User: The target is a bacterial cupin: MSDKAPAGAPPAESAVPPEAPVLDPAAIGAKLGATDYPEPFRAAVAGRLRKRLGNPLGITSFGVNLTRLEPGAASALRHWHTRQDEFVYVLDGELTLVTDAGETVLRPGMCAGFPAGRPDGHQLVNRSDEPATYLEVGDRTAGDEAHYPDEDLRYDSVTDLFTHRDGTPW

The starting design is a 79-residue minibinder: SDEEIDKAIQAEIRVALARLAKENPDADNLALVDLLMAEVKKIRKRFGATKKQSEKARNFAYVLAADYLERVEEEENQQ

A model of the two together, with the target as the first chain:
């Protein structure tokens, strides 16, 4: 799940893998702006089109998503994870990476990595006038928390709850 | 006024989505979004939309399309 982690949790019920270990992303429906963020944060991922690749292939140790950001859209609220690594690879278009250090333009063929436990929030934003597509990978290490430097928001993967920073529910 | 222009753009986006959905019943979600955003670009140009108005128009379209696609999926799951 993009709002909690790019990897997302495995389905509650086991997925049946395809007969071959191959999947054509054209055969998968993209989810537009789907989010578990509480109000008032739900609009943060408007214009994000995500296809899960890993889950239908039966991969459980990490998530793999093919994600398109429409002009003006963001990958997520700016965040970092205590226990889960993230990796992104730009396939098409131009994306802006936002970190504590500022903004960096990523072009096709460029990648970025976000090691667990580094408290430098990251986010991709499409500041261009054209769609952009990237591959995102995230591990599913248990006990993770997501921290949001710019928002009064926290996610705890053990409880599966979004809270204020003080732990109270949204 | 700027508020009147925003409302007019939004009204045209609603009409465009309804038309595109009817005309393209086999389009998947990506294709429908592509078609809609091409129309939104034409609408923005026709109204001479500012950068701020264009951002509002795109965001309105994303939310409108997401709501529509979610309703379609729910209806298909009930069949």
């Amino acid at each position: 799940m993009s709002d909690k982690a790019p990897a997302g949790a495995p389905p509650a019920e086991s997925a049946v893998p395809p007969e071959a270990p191959v999947l054509d992303p054209a055969a998968i429906g993209a989810k537009l702006g789907a989010t578990d963020y509480p109000e008032p944060f739900r609009a943060a991922v408007a214009g994000r089109l995500r296809k899960r690749l890993g889950n239908p292939l039966g991969i459980t140790s990490f998530g793999v998503n093919l994600t398109r950001l429409e002009p003006g859209a963001a990958s997520a609220l700016r965040h970092w994870h205590t226990r889960q690594d993230e990796f992104v690879y730009v396939l098409d278009g131009e994306l802006t990476l936002v970190t504590d250090a500022g903004e960096t333009v990523l072009r096709p063929g460029m990648c970025a990595g976000f090691p667990a436990g580094r408290p430098d929030g990251h986010q991709l934003v499409n500041r261009s006038d054209e769609p952009a597509t990237y591959l995102e990978v995230g591990d599913r290490t248990a006990g993770d928390e997501a921290h949001y430097p710019d928002e009064d928001l926290r996610y705890d993967s053990v409880t599966d709850l979004f809270t204020h920073r003080d732990g109270t529910p949204w | 006024s700027d508020e009147e222009i925003d409302k007019a753009i939004q009204a045209e986006i609603r009409v465009a989505l309804a038309r595109l959905a009817k005309e393209n019943p086999d389009a998947d979600n990506l294709a429908l979004v592509d078609l809609l955003m091409a129309e939104v670009k034409k609408i923005r140009k026709r109204f001479g939309a500012t950068k701020k108005q264009s951002e509002k128009a795109r965001n309105f379209a994303y939310v409108l399309a997401a709501d529509y696609l979610e309703r379609v999926e729910e209806e298909e799951n009930q069949q």

Where does it sit?

Expert: Its second and third helices lie against target strand residues Leu49, Lys51 and Arg68, and against loops that include Ala30 to Leu32, Ala46, Gly47, Glu70 and Pro71. All the structures and outcomes discussed here are computed predictions, plausible but unconfirmed by measurement.

User: What does Glu73Lys do in the binder's third helix?

Expert: It ranks lower than the starting design, which stays. Glu73 forms a salt bridge with the target's Lys31, whereas the lysine variant has no reliable predicted placement. Repulsion between two positive side chains may contribute.

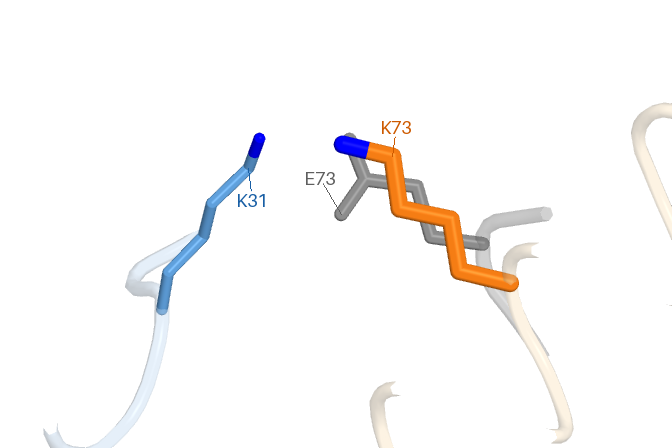
Glu73Lys beside the target's Lys31, with the old side chain in gray, the new one in orange and target residues in blue. Dashes in these pictures mark polar contacts in a single prediction; some don't hold up in repeat predictions, and the text doesn't count them.

User: And Ala66Thr, on the same helix?

Expert: It comes out far behind the start. Ala66 rests against the target's Leu32, and with threonine the binder's position becomes uncertain. Threonine branches close to the backbone, which may suit neither the helix nor this contact.

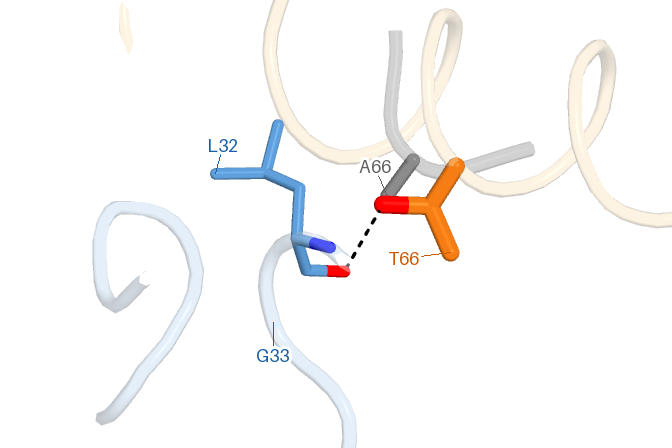
Ala66Thr with the target's Leu32 and Gly33.

User: What about Glu73Tyr?

Expert: This trial ranks far lower than the start. Tyrosine lacks the charge that pairs with the target's Lys31, but its bulky ring could be the greater problem. The prediction settles on no dependable arrangement, so contacts cannot decide the matter.

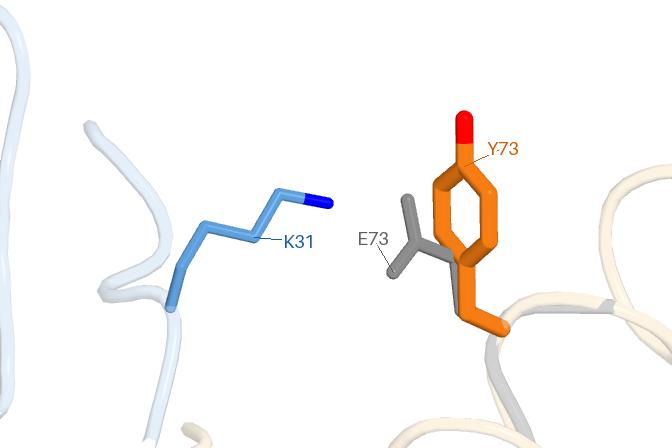
Glu73Tyr, overlaid on the earlier design's pose, near the target's Lys31.

User: How does Val33Asn fare in the second helix?

Expert: It is predicted to weaken binding greatly, so valine stays. Val33 fits against the target's Leu49 and Glu70, while the variant cannot be placed with confidence. A polar amide is probably a poor partner for that nonpolar leucine.

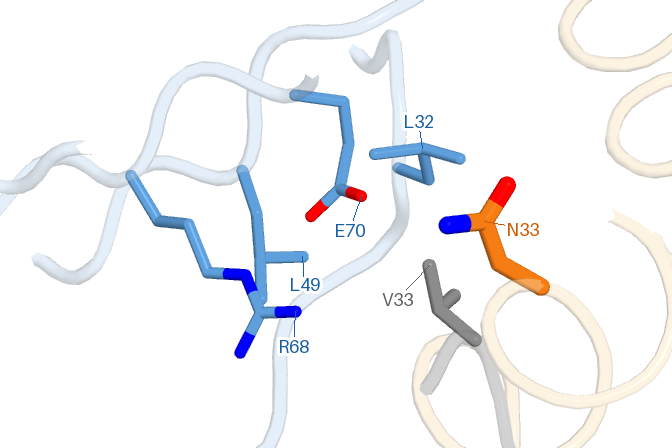
Val33Asn among the target's Leu32, Leu49, Arg68 and Glu70.

User: What about Leu30Glu, also in the second helix?

Expert: It comes out far ahead in the prediction and becomes the best design so far. The leucine lies against the target's Ala30, Leu49, Lys51 and Arg68. Glutamate keeps the contact with that alanine and forms a salt bridge with Lys51. The gain could come from the new charge pair, or from removing a bulky, oily group beside two charged residues, and this trial cannot separate the two.

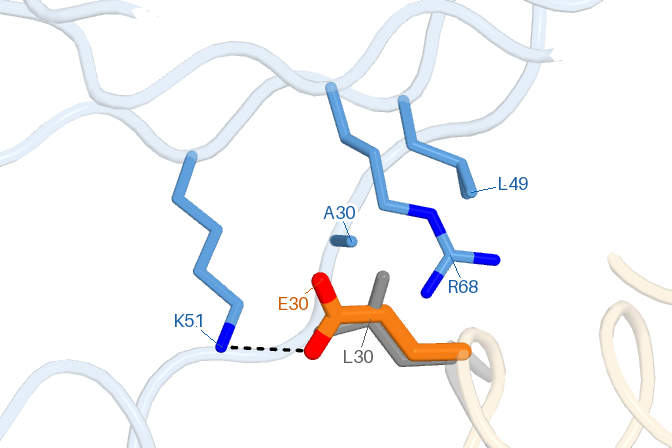
Leu30Glu with the target's Ala30, Leu49, Lys51 and Arg68.

User: What happens with Ala66Asp?

Expert: It ranks far lower than the Leu30Glu design and is dropped. Aspartate keeps alanine's contact with the target's Leu32 and adds Gly33, while the binder's Glu73 settles against the target's Lys31. These added contacts don't explain the loss. Aspartate is a poor helix former, and its short side chain may hold a charge too near nonpolar surface.

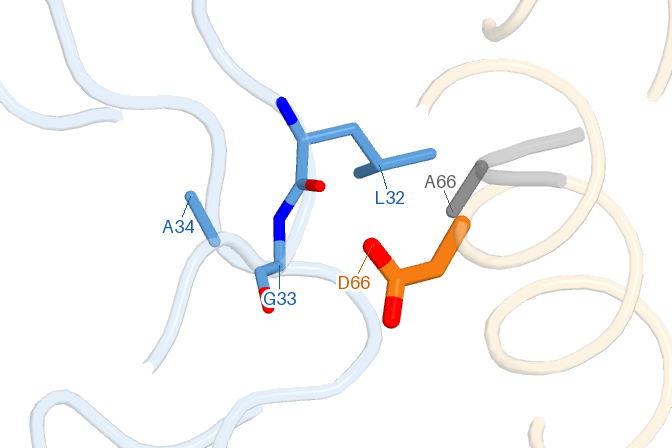
Ala66Asp beside the target's Leu32, Gly33 and Ala34.

User: And Ala66Arg?

Expert: This change is predicted to strengthen binding, and it joins Leu30Glu in the best design so far. Where alanine meets only the target's Leu32, arginine also covers Gly33 and hydrogen-bonds to the backbone of Arg42. Its long stem and hydrogen-bonding tip apparently outweigh the cost of approaching that residue's positive charge.

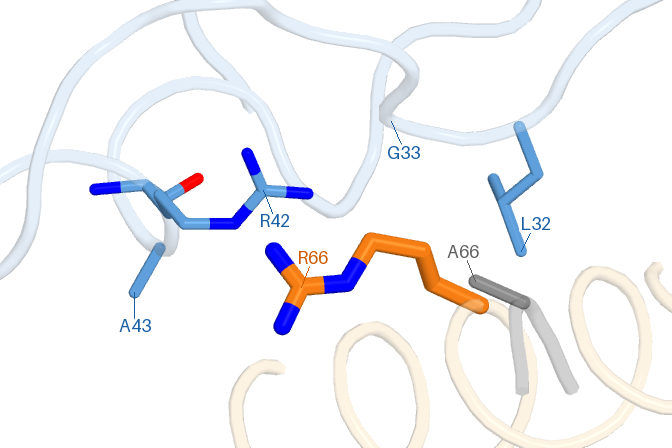
Ala66Arg with the target's Leu32, Gly33, Arg42 and Ala43.

User: What does Glu73Gln do to that design?

Expert: The ranking is about the same, and Glu73 is retained. Glutamine gives up the salt bridge to the target's Lys31 and makes no lasting contact in its place. The bridge therefore looks dispensable here. Lysine and tyrosine may have introduced problems of their own, though they were tried on the starting design.

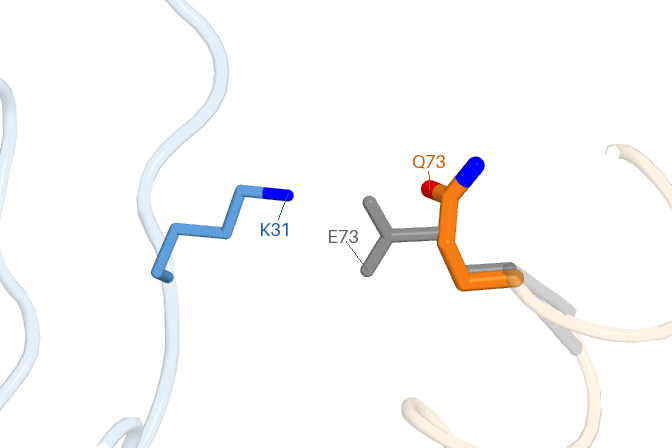
Glu73Gln near the target's Lys31.

User: How about Glu30Ala?

Expert: It comes out roughly level, so Glu30 stays. Alanine loses the salt bridge to the target's Lys51 and only grazes its Leu49 and Arg68. Since so small a side chain does about as well, the earlier gain probably owes more to removing leucine than to pairing charges.

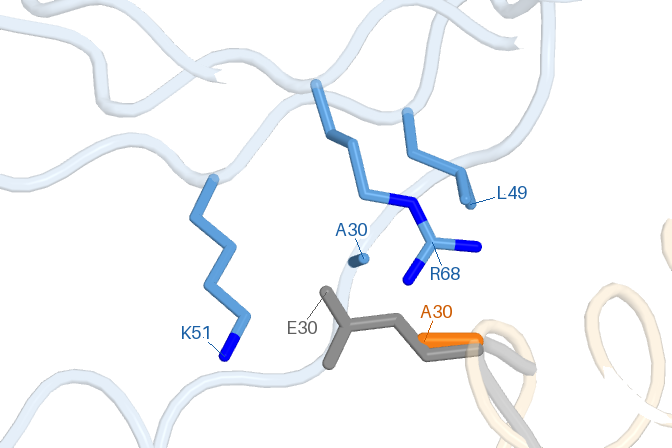
The binder's Glu30Ala with the target's Ala30, Leu49, Lys51 and Arg68.

User: What is the outcome of Val33Arg?

Expert: It falls far behind the best design so far. Valine now nestles against the target's Leu32 as well as Leu49 and Glu70, and the arginine variant has no trustworthy placement. Taken with the asparagine result, this suggests that the spot needs a compact, nonpolar side chain.

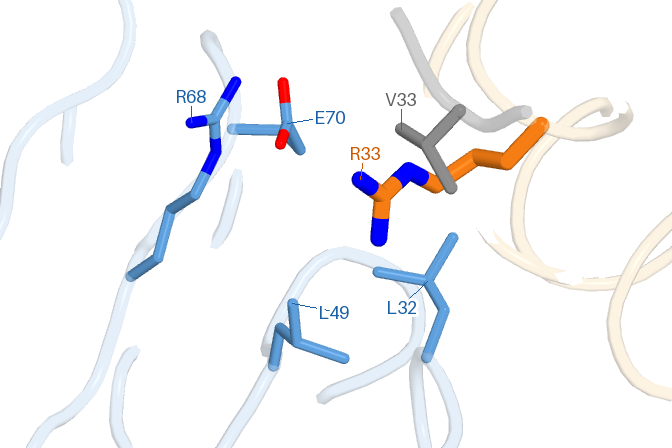
Val33Arg among the target's Leu32, Leu49, Arg68 and Glu70.

User: And Asn29Ser, in the second helix?

Expert: Predicted binding is essentially unchanged, and Asn29 remains. Both residues hydrogen-bond to the backbone of the target's Ala30, which may be why they are interchangeable. The binder's Glu30 also gains a salt bridge to the target's Arg68, with no evident net benefit.

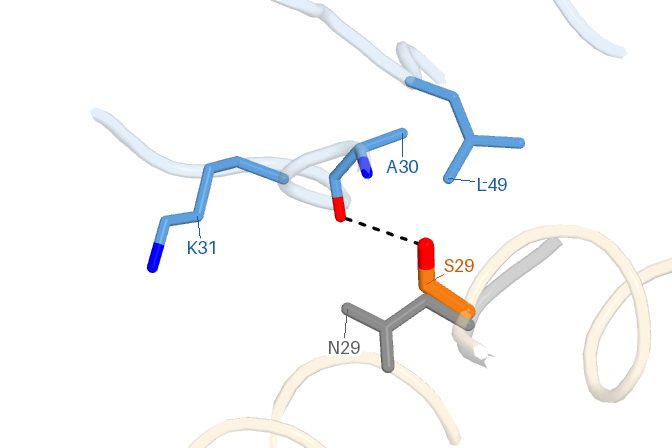
Asn29Ser beside the target's Ala30, Lys31 and Leu49.

User: What about reversing a charge in the third helix with Arg58Glu?

Expert: That ranks lower and is not kept. Either side chain only brushes the target's Pro71, so direct contacts don't account for the difference. A longer-range effect of the reversed charge is possible.

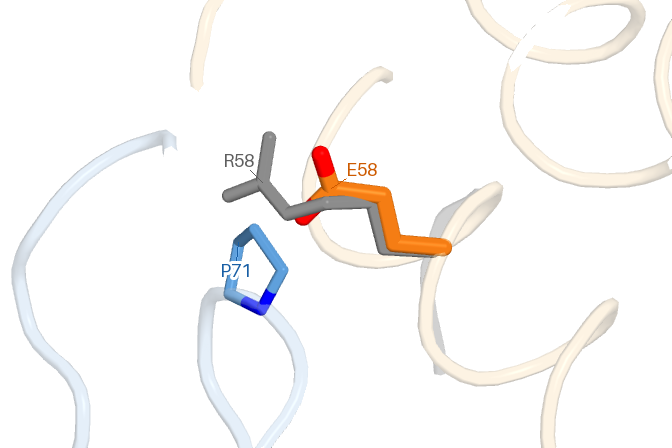
Arg58Glu near the target's Pro71.

User: How does Arg66Ser compare?

Expert: It comes out behind the best design so far. Serine touches the target's Leu32 and hydrogen-bonds to its backbone, but loses arginine's contacts with the target's Gly33 and Arg42. The binder's Val33 also parts from Leu32. The new hydrogen bond seems not to make up for the lost reach.

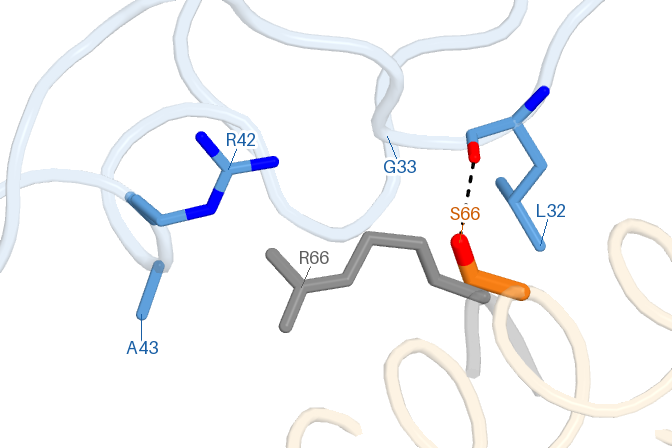
Arg66Ser with the target's Leu32, Gly33, Arg42 and Ala43.

User: And Arg66Tyr?

Expert: Binding is predicted to weaken sharply, so arginine stays. Tyrosine still covers the target's Leu32 and Gly33 but lacks the hydrogen bond to the backbone of Arg42. Serine lacks it too and loses less, so the rigid ring probably carries a further cost where a flexible chain can adapt.

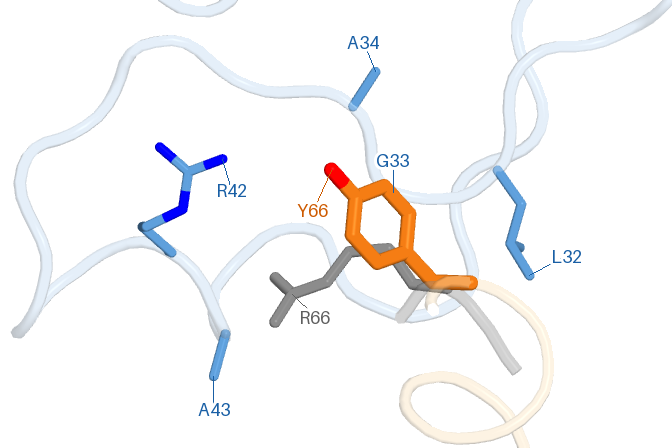
Arg66Tyr with the target's Leu32, Gly33, Ala34, Arg42 and Ala43.

User: What does Asp34Tyr do in the second helix?

Expert: It ranks far lower and is set aside. Asp34 forms a salt bridge with the target's Arg68, despite lying near the target's negative Glu70. Tyrosine makes only glancing contact with Arg68. The charge pair likely matters, although this one change cannot distinguish its loss from the cost of added bulk.

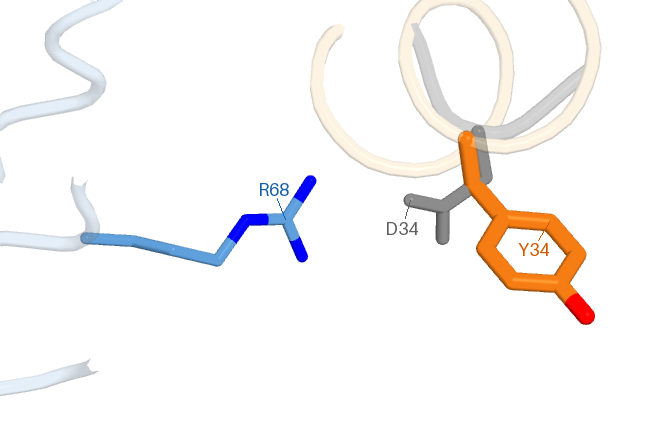
Asp34Tyr beside the target's Arg68.

User: What about Val63Tyr, in the third helix?

Expert: The prediction puts it far behind, and valine stays. Val63 scarcely reaches the target's Ala43 and Ala46, whereas tyrosine presses against both. Meanwhile, the binder's Val33 loses the target's Leu32, and the binder's Arg66 loses its hydrogen bond to the target's Arg42. The ring may gain its own contacts by nudging the binder away from more useful ones.

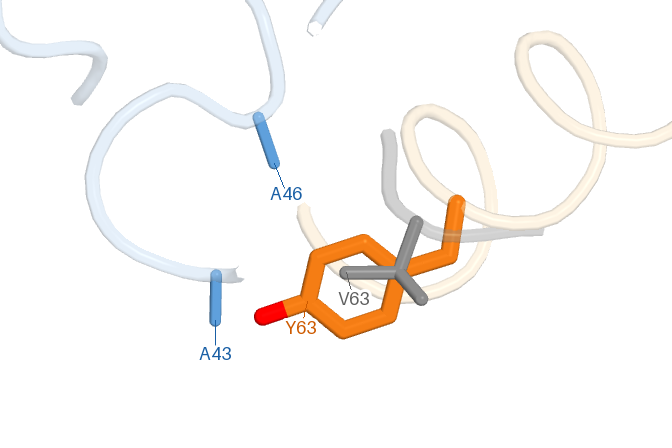
Val63Tyr with the target's Ala43 and Ala46.

User: And its neighbor, Tyr62Gln?

Expert: This trial ranks lower than the best design so far. Glutamine keeps the contacts with the target's Ala46 and Gly47 and the hydrogen bond to the backbone of Pro71, but no longer lies against the target's Glu70. New salt bridges link the binder's Lys41 to the target's Glu130, and the binder's Arg44 and Arg58 to the target's Asp129. They don't rescue the change, which suggests that the ring's broad surface is worth more.

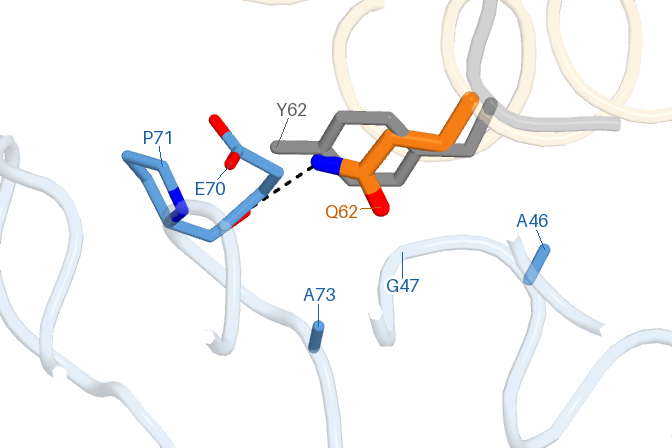
Tyr62Gln with the target's Ala46, Gly47, Glu70, Pro71 and Ala73.

User: Which design is best overall?

Expert: Leu30Glu/Ala66Arg, which ranks far higher than the start and has a confidently predicted interface. Its sequence is: SDEEIDKAIQAEIRVALARLAKENPDADNEALVDLLMAEVKKIRKRFGATKKQSEKARNFAYVLARDYLERVEEEENQQ

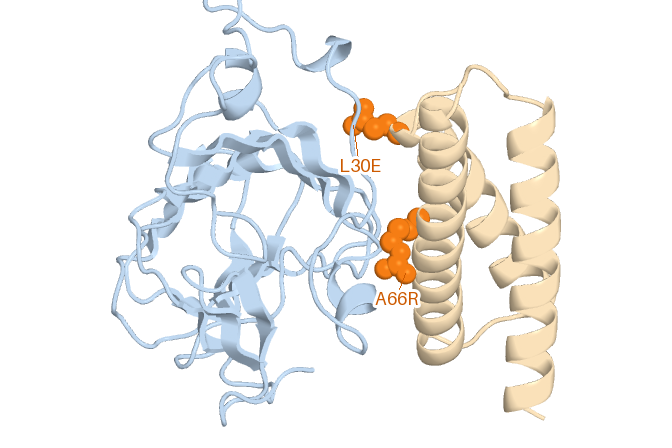
The whole final complex, with the target in pale blue, the binder in pale orange and the side chains changed by Leu30Glu/Ala66Arg as orange spheres.

User: What does this target want from a binder?

Expert: On the binder's second helix, the predictions favor compact, nonpolar Val33 against the target's Leu32 and Leu49, and acidic Asp34 facing its Arg68. Binder position 30 does well with glutamate or alanine in place of leucine, and position 29 accepts asparagine or serine as a hydrogen-bond partner.

On the third helix, they favor aromatic Tyr62, a modest side chain at 63, arginine over glutamate at 58, and long, flexible Arg66, which crosses the target's Leu32 and Gly33 to reach the backbone of Arg42. The binder's Leu69 also meets the target's Leu32, and the binder's Glu70 pairs with the target's Arg42, but no trial tests either. Binder position 73 takes glutamate or glutamine.

The predictions disfavor polar or charged replacements at binder position 33, tyrosine at 34, 63, 66 or 73, lysine at 73, and short polar or acidic side chains at 66. Overall, they appear to reward a good fit around the target's leucines and loop backbones more consistently than extra salt bridges.